Side-chain replacements in a minibinder for a DNA repair methyltransferase

The target is methylated-DNA--[protein]-cysteine S-methyltransferase from Nitrospirota.

Target sequence: MKYDRYFFDYLTTQFGRFFLIYSDAAITGTTFTAPENAEYKKCGLPLFSELNEYFCGKRREFTQGLINFSDMTPFRRSVYNELLRVPFGEVITYGGLARRVGKPSSARAVGQAMRVNPFPILIPCHRVIGSSGSLGGYSEGIDIKIKLLEFEKKG

Starting binder sequence: DIDPYEEVEVTFEADDGTEVTVKAKPNGTTKTVTFTDKDGNEVTYIIIVYVNDKGEIEVIPFPKQ

This is the structural model for those sequences.
Amino acid sequence: MKYDRYFFDYLTTQFGRFFLIYSDAAITGTTFTAPENAEYKKCGLPLFSELNEYFCGKRREFTQGLINFSDMTPFRRSVYNELLRVPFGEVITYGGLARRVGKPSSARAVGQAMRVNPFPILIPCHRVIGSSGSLGGYSEGIDIKIKLLEFEKKG
Amino acid sequence: DIDPYEEVEVTFEADDGTEVTVKAKPNGTTKTVTFTDKDGNEVTYIIIVYVNDKGEIEVIPFPKQ
């Protein structure tokens, strides 16, 4: 893909700034890290408003079908689709998610899919946890993961 | 000042109102807890025990799916 123009807008949340990255009226990513290859432009996409409502405690589910999975491997697509079924305030283990996608020995590969999730919050990788010992990593930091889980449990 | 490497007693409330007390390290790791609920069913929770920004021990309980 050559020289697509990427834009970002952001929300100031209790967890820090949360960025939505988009191009041509389509979301291309979300992140808690300031994007380096995008220009600020106020976003009118529906998911931006929905993200604001989520962080304000007024929304638990996002409009489905607005994230493009076409560039993902079949395995990652299956993992993210099953993860989308885990409700706000609930969790699943890495092994549990591996079983739901029909690949019960793939917990490590599930972990990799969580690490490379381009749409944190919208694809709720913070809801995937270790069963004993390690909470599991979070691309945006373990502290944010704990705070998100606390926020969802109490909201 | 709380030592995150030393176990402390923590109590959480299951969905049915059962109070469960276990020992856990307040260092942000998970612990699997199995107990008998009020209906006599064996249930399993995963808890996260950590020290919050105010220096207080918090427990986040999740029923294991």

All structures and effects on binding described here are computed predictions, not measurements.

The first variant, I60L, is predicted to improve binding. In the binder's fifth strand, Ile60 rests against Leu149, Glu150 and Lys153 of a target helix. Leu60 keeps the first two contacts but not the one with Lys153. Leucine branches farther from the backbone and may fit the helix surface more comfortably, although the contacts alone do not explain the gain. This variant becomes the parent, the best design so far, on which new replacements are made and against which they are judged.

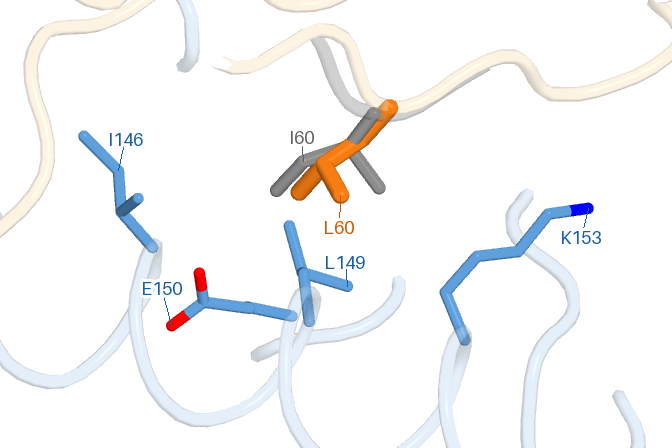
I60L beside target Ile146, Leu149, Glu150 and Lys153, with the old side chain in gray, the new one in orange and target residues in blue. The close-ups each come from a single predicted structure, whose polar contacts are dashed; only those that persist from model to model count as bonds in the text.

With I48L+D53I+F62L, predicted affinity decreases sharply. In the parent, Ile48 of the fourth strand meets target Leu135, the loop residue Asp53 forms a salt bridge with target Lys147, and Phe62 of the fifth strand lies against target Glu90, Val91, Leu149 and Lys153. The variant cannot be placed reliably on the target. It gives up a charge and an aromatic ring while reshaping a hydrophobic contact, and any of these could be responsible.

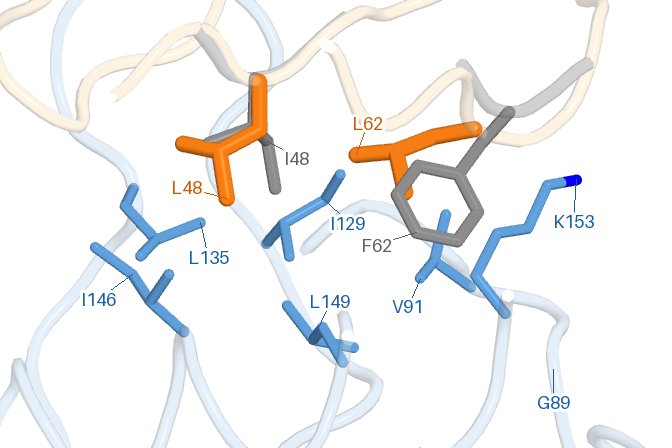
F62L and I48L, superimposed on the parent complex, near target Val91, Leu135, Leu149 and Lys153.

E58T+L60D is predicted to impair binding severely. No dependable bound arrangement emerges. Threonine cannot form the salt bridge that binder Glu58 makes with target Lys154, and Asp60 would put a carboxylate next to the target's nonpolar Leu149 and acidic Glu150. Burying a charge beside a like charge is costly, making L60D a plausible cause, though it is not tested alone.

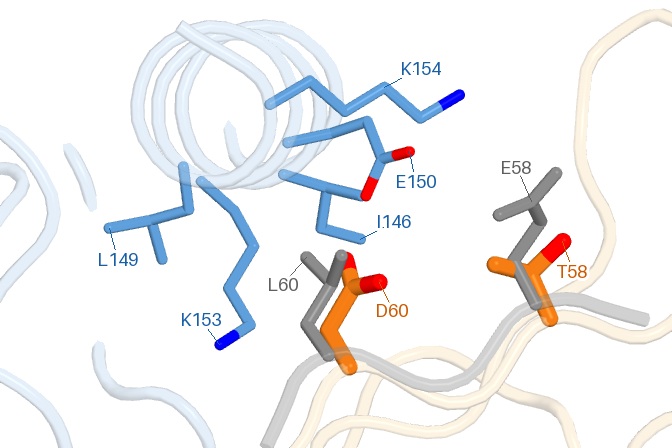
L60D and E58T beside target Leu149, Glu150, Lys153 and Lys154.

The modelled interaction gets stronger with Y5D. Position 5 lies in a binder loop, and neither tyrosine nor aspartate makes a lasting contact with the target. The interface therefore offers no explanation, though an effect on the binder's own fold or overall charge is possible. Asp5 is carried forward.

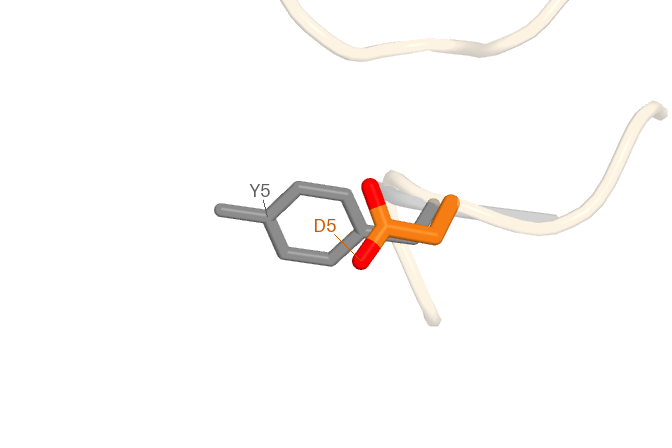
Y5D, with no target residue near enough to be drawn.

Q65M reduces predicted binding. Gln65, the binder's C-terminal residue, hydrogen-bonds to target Glu90 and Arg100 and to the backbone of Val91. Methionine is similar in size but lacks the amide that both donates and accepts hydrogen bonds, and it only grazes these residues and Arg99. This site appears to need polar partners, and the parent keeps Gln65.

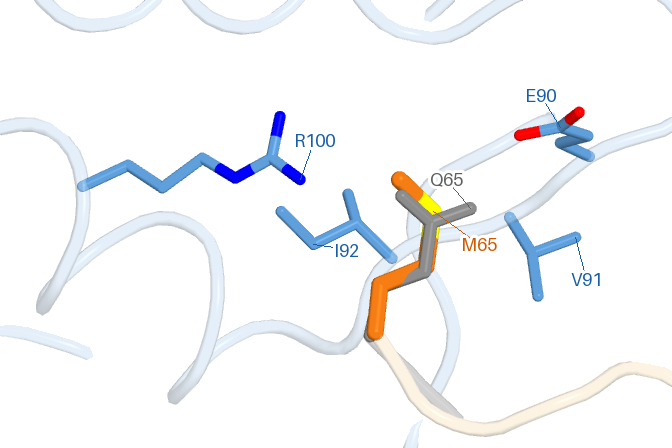
Q65M near target Glu90, Val91, Ile92 and Arg100.

The I48Y+D53E+E58A variant is much less likely to bind, by the model. Tyr48 retains the contact with target Leu135 and also reaches Ile146, while Glu53 preserves the salt bridge to Lys147. Ala58 loses the bridge to target Lys154, along with an unfavorable approach to Glu150. The missing bridge or crowding by the tyrosine ring could account for the decline, but their effects cannot be separated.

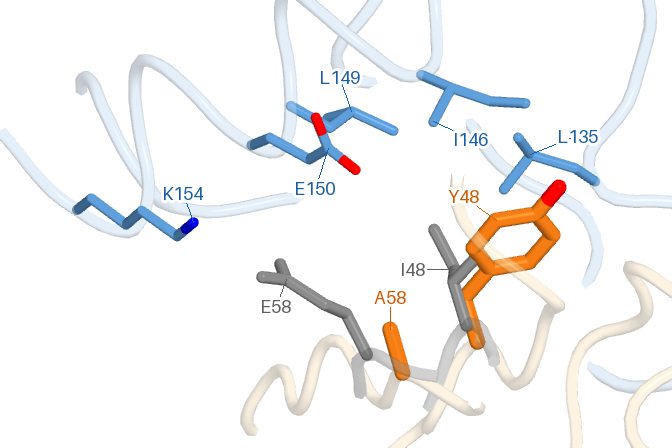
I48Y and E58A with target Leu135, Ile146, Glu150 and Lys154.

For G28F+T32S, predicted affinity decreases. Gly28, in a binder loop, only brushes target Leu135 and Ile146, whereas Phe28 lies against both, reaches Ile142 and forms a backbone hydrogen bond with Leu135. In the third strand, Ser32 keeps threonine's hydrogen bond to the backbone of target Ser131. Binder Thr30 gains a bond to the target's Ser134 backbone, but binder Ile46 loses touch with Ser131. The added contacts bring no net benefit, perhaps because the loop needs the flexibility of glycine.

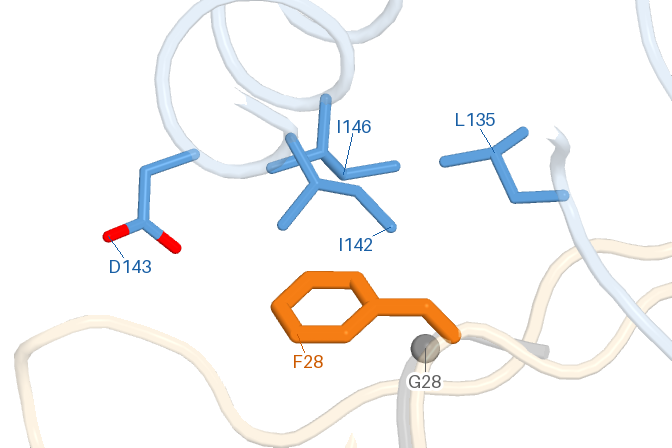
G28F among target Leu135, Ile142, Asp143 and Ile146.

K31S leaves predicted binding essentially unchanged. Lys31, in the binder's third strand, only skims target Ser131, and the shorter serine has no persistent partner. Neighboring side chains in a strand point to opposite faces, so this one probably points away from the surface engaged by positions 30 and 32. The parent is retained.

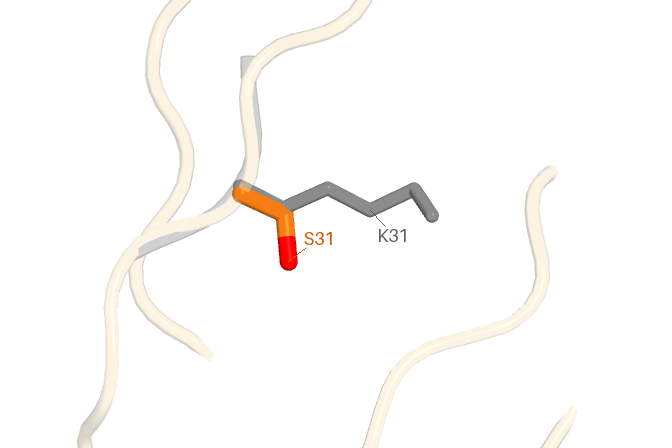
K31S, shown without target residues because none lies close enough.

The modelled interaction becomes far weaker with T29W+I48V. In the parent, the loop residue Thr29 sits against target Gly133, and Ile48 against Leu135. In the variant the binder shifts, bringing Trp29 to target Asn37, Ala38 and Glu39, and Val48 to Phe8 and Tyr40. A bulky indole may not fit against the Gly133 loop, or valine may cover Leu135 too poorly to help hold the binder there.

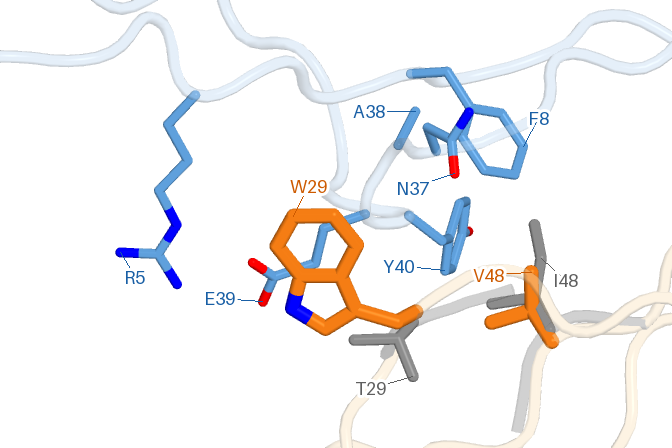
T29W and I48V near target Phe8, Asn37, Ala38, Glu39 and Tyr40, with the parent binder superimposed on the variant.

T30N has no clear effect on predicted affinity. Binder Thr30 hydrogen-bonds to the backbone of target Gly130, Ser132 and Gly133 and touches Gly130 and Leu135. Asn30 keeps the bond to Gly130 and the backbone-to-backbone bond with Gly133, but loses the other side-chain bonds and trades contact with Leu135 for contact with Ser132. Meanwhile, binder Gln65 gains backbone bonding with target Thr93. Either small polar residue seems acceptable, and Thr30 stays.

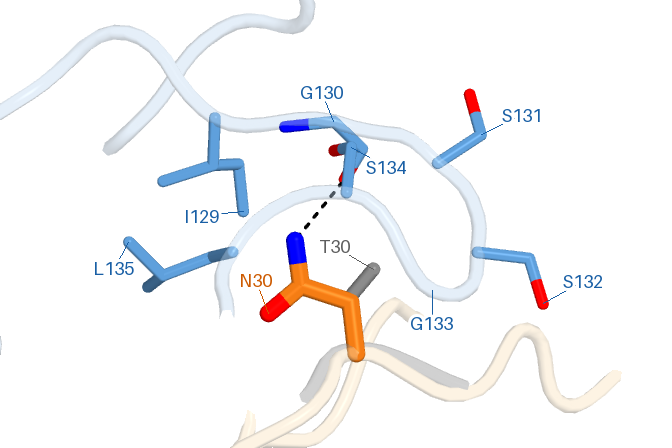
T30N against the target loop running from Ile129 to Leu135.

With T32N, predicted binding is again about the same. Asparagine reproduces the hydrogen bond from binder Thr32 to the backbone of target Ser131, so threonine's branched shape appears dispensable. The replacement is not adopted.

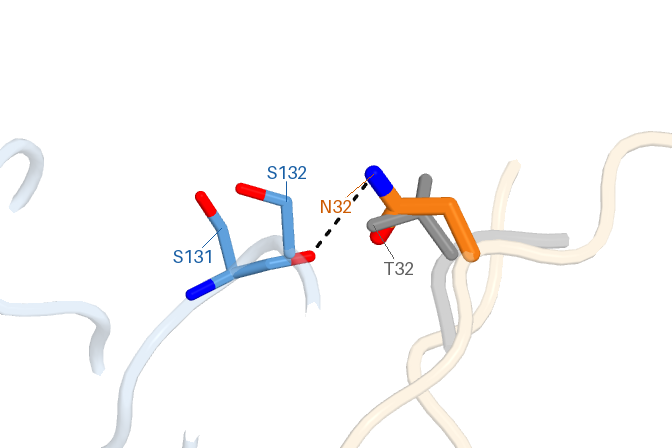
T32N beside target Ser131 and Ser132.

E6K+T32E is predicted to improve binding. Binder position 6 is in a loop and stays clear of the target with either charge. Glu32 lies against target Ser131 but gives up threonine's hydrogen bond to its backbone. The longer side chain may suit this polar loop, or the charge reversal at position 6 may act indirectly; the contacts do not settle the matter. Both replacements enter the parent.

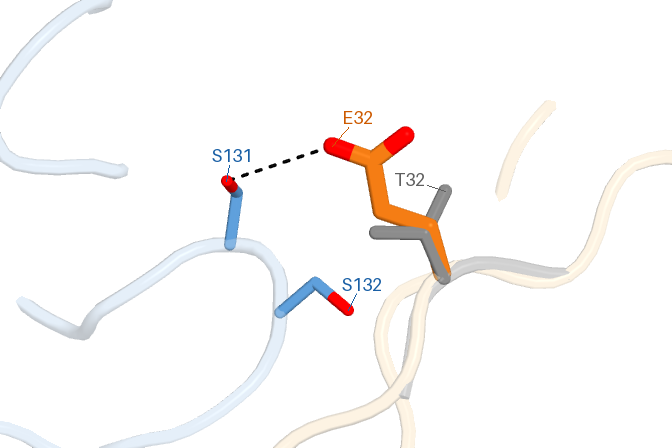
T32E next to target Ser131 and Ser132.

By the model, E32D+Q65Y is less likely to bind. Shorter than glutamate by a methylene group, Asp32 makes only glancing contact with target Ser131 and Ser132. Tyr65 still hydrogen-bonds to target Glu90 but loses the bonds to Arg100 and the Val91 backbone. Binder Ile46 also leaves Ser131, while Thr30 gains a bond to the target's Ser134 backbone. The thinner network at position 65 echoes Q65M, although Asp32 may contribute as well.

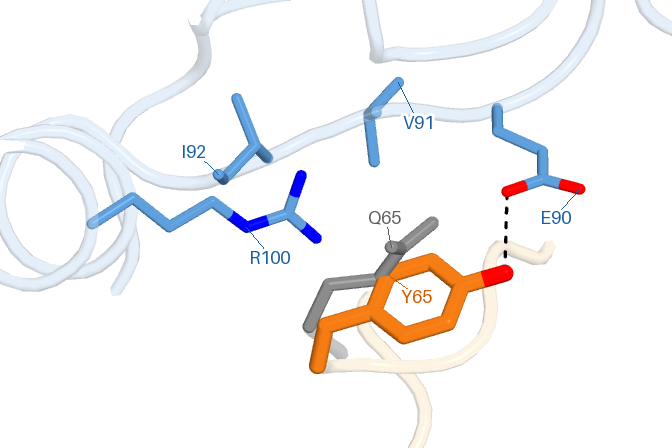
Q65Y near target Glu90, Val91, Ile92 and Arg100.

Predicted binding is greatly reduced by D15N+F62G. The variant finds no well-defined position on the target. The binder's loop residue Asp15 makes only marginal contact with target Lys153, whereas Phe62 spans Glu90, Val91, Leu149 and Lys153. Glycine removes that whole aromatic surface and tends to destabilize strands, so F62G is the likelier cause, though this remains an inference.

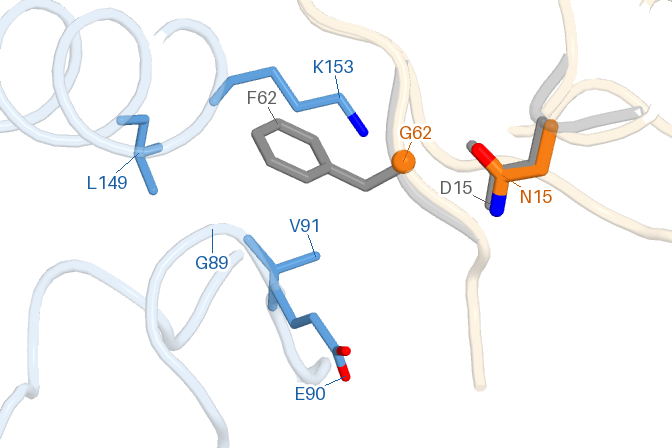
F62G and D15N, superimposed on the parent complex, near target Glu90, Val91, Leu149 and Lys153.

Predicted affinity increases with E56K+E58D+P61A. All three lie in the binder's fifth strand. Position 56 has no regular target partner before or after. Asp58 keeps the salt bridge to target Lys154 and remains close to Glu150, and Ala61 keeps the backbone hydrogen bond to Lys153 while losing proline's side-chain contact with it. Elsewhere, binder Tyr50 settles against target Glu150, and Gln65 gains contact with target Ile92 and backbone bonding with Thr93. Removing proline may let the strand lie better, but no replacement can be credited individually. This variant becomes the parent.

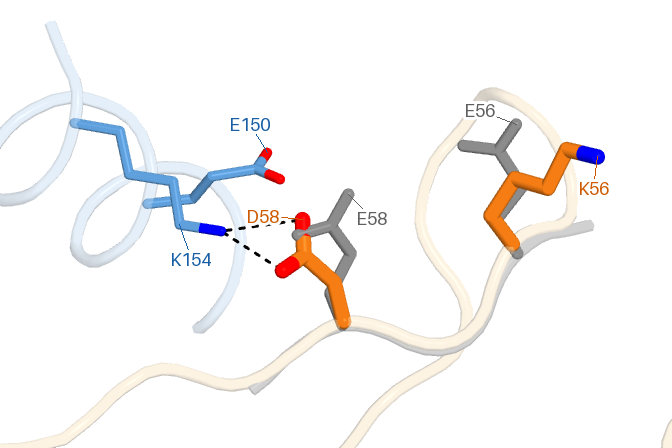
E58D and E56K with target Glu150 and Lys154.

I48L+L60F+P63R makes the modelled interaction much weaker. Leu48 still meets target Leu135. Leu60 in the current parent touches target Leu149, Glu150, Lys153 and Lys154, but Phe60 loses Leu149, the hydrophobic member of that group. Arg63 gives up proline's faint contact with target Val91. Binder Tyr50 also loses its hydrogen bond and packing with Glu150, and Thr30 its packing with Gly130. The larger ring may lift the binder off the helix, although the other replacements could share the blame.

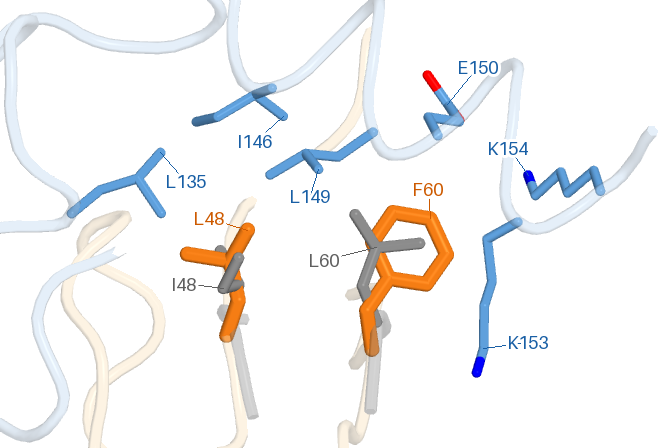
L60F and I48L beside target Leu135, Ile146, Leu149, Glu150, Lys153 and Lys154.

L60E alone is predicted to impair binding drastically. The binder adopts a different orientation, in which Glu60 leaves the target's Leu149 helix, touches Phe75 and Ala109, and forms a salt bridge with Lys103. As suspected for L60D, the original site seems to reject a carboxylate beside Leu149 and Glu150, despite the nearby lysines. The new salt bridge does not compensate.

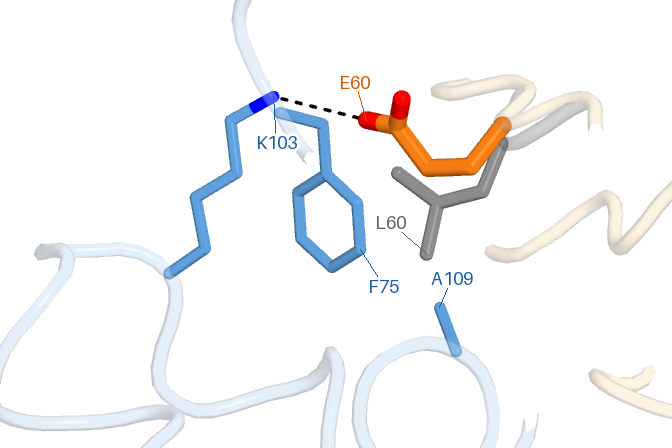
L60E near target Phe75, Lys103 and Ala109, with the parent binder superimposed on the variant.

With D15G+E32R, predicted binding is reduced. Gly15 loses the slight contact with target Lys153. In this parent, Glu32 both touches and hydrogen-bonds to target Ser131; Arg32 does the same and extends to Ser132. Farther away, binder Lys64 comes close to the like-charged target Arg99, and Gln65 loses its backbone bonding with Thr93. These distant changes may matter more than the local ones, and it is unclear which replacement causes them.

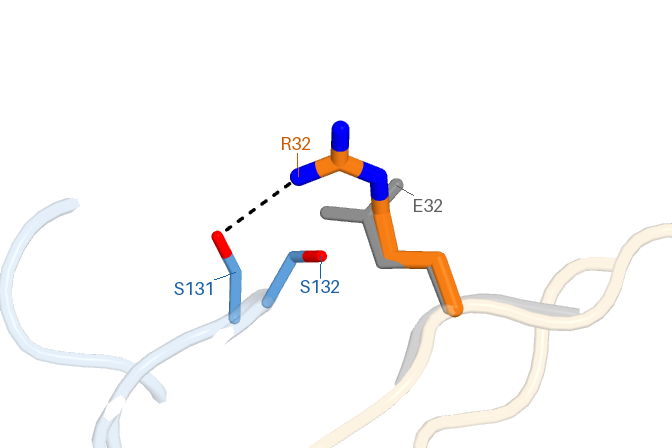
E32R beside target Ser131 and Ser132.

For I48W+D53E, predicted affinity falls steeply. Trp48 touches target Ile146 as well as Leu135, Glu53 maintains the salt bridge to Lys147, and binder Asp15 gains a bridge to target Lys153. These contacts do not account for the loss. As with Tyr48, a large ring may crowd the site, but both aromatic variants also carry D53E, so the longer acid cannot be ruled out.

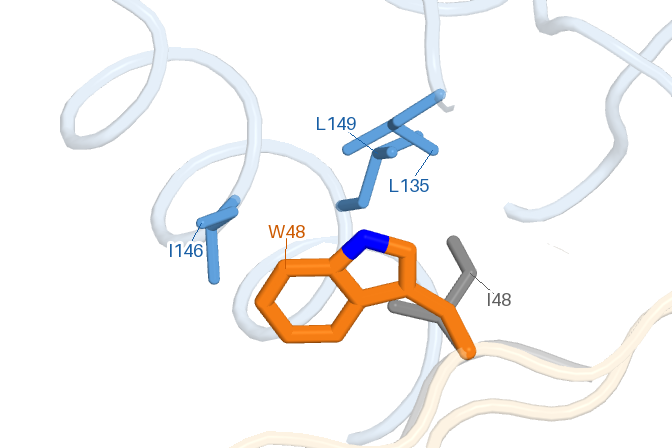
I48W among target Leu135, Ile146 and Leu149.

The best design overall carries Y5D+E6K+T32E+E56K+E58D+L60's parent replacement I60L, together with P61A. Its predicted binding is greatly improved over the starting binder, and its interface is modelled with confidence.

Final binder sequence: DIDPDKEVEVTFEADDGTEVTVKAKPNGTTKEVTFTDKDGNEVTYIIIVYVNDKGKIDVLAFPKQ

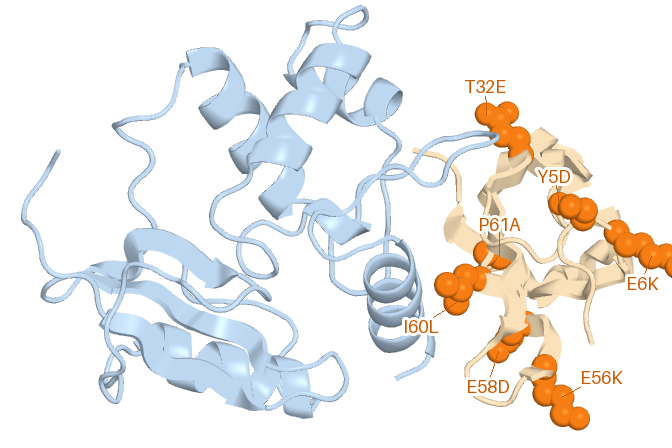
The final complex, with the target in pale blue, the binder in pale orange and side chains that differ from the start as orange spheres.

The predictions favor a binder with a hydrophobic center fitted to the target's Leu135, Val91 and the helix bearing Leu149. Leucine is the preferred residue among those tried at binder position 60, with Ile48 against Leu135 and the ring of Phe62 reaching Val91 and Lys153. Every variant altering position 48 or 62 has much lower predicted affinity, though always in company with other replacements. Binder Ile46 adds contact with target Ile129 and Ser131, and Tyr50 lies against Ile146 while hydrogen-bonding to Glu150.

Around this center, the predictions favor polar side chains. Threonine or asparagine at binder position 30 engages the backbone of the target's Gly130 to Gly133 loop, with a small residue at 29 and, in the best design, Glu32 beside Ser131. Acidic residues at binder positions 53 and 58 pair with target Lys147 and Lys154, and Gln65 supplies hydrogen bonds to Glu90, Val91, Thr93 and Arg100. The models argue most clearly against a negative charge at position 60 and the loss of the amide at 65, and more tentatively against removing Phe62 or placing large rings at 28, 29, 48 or 60, even where they add contacts.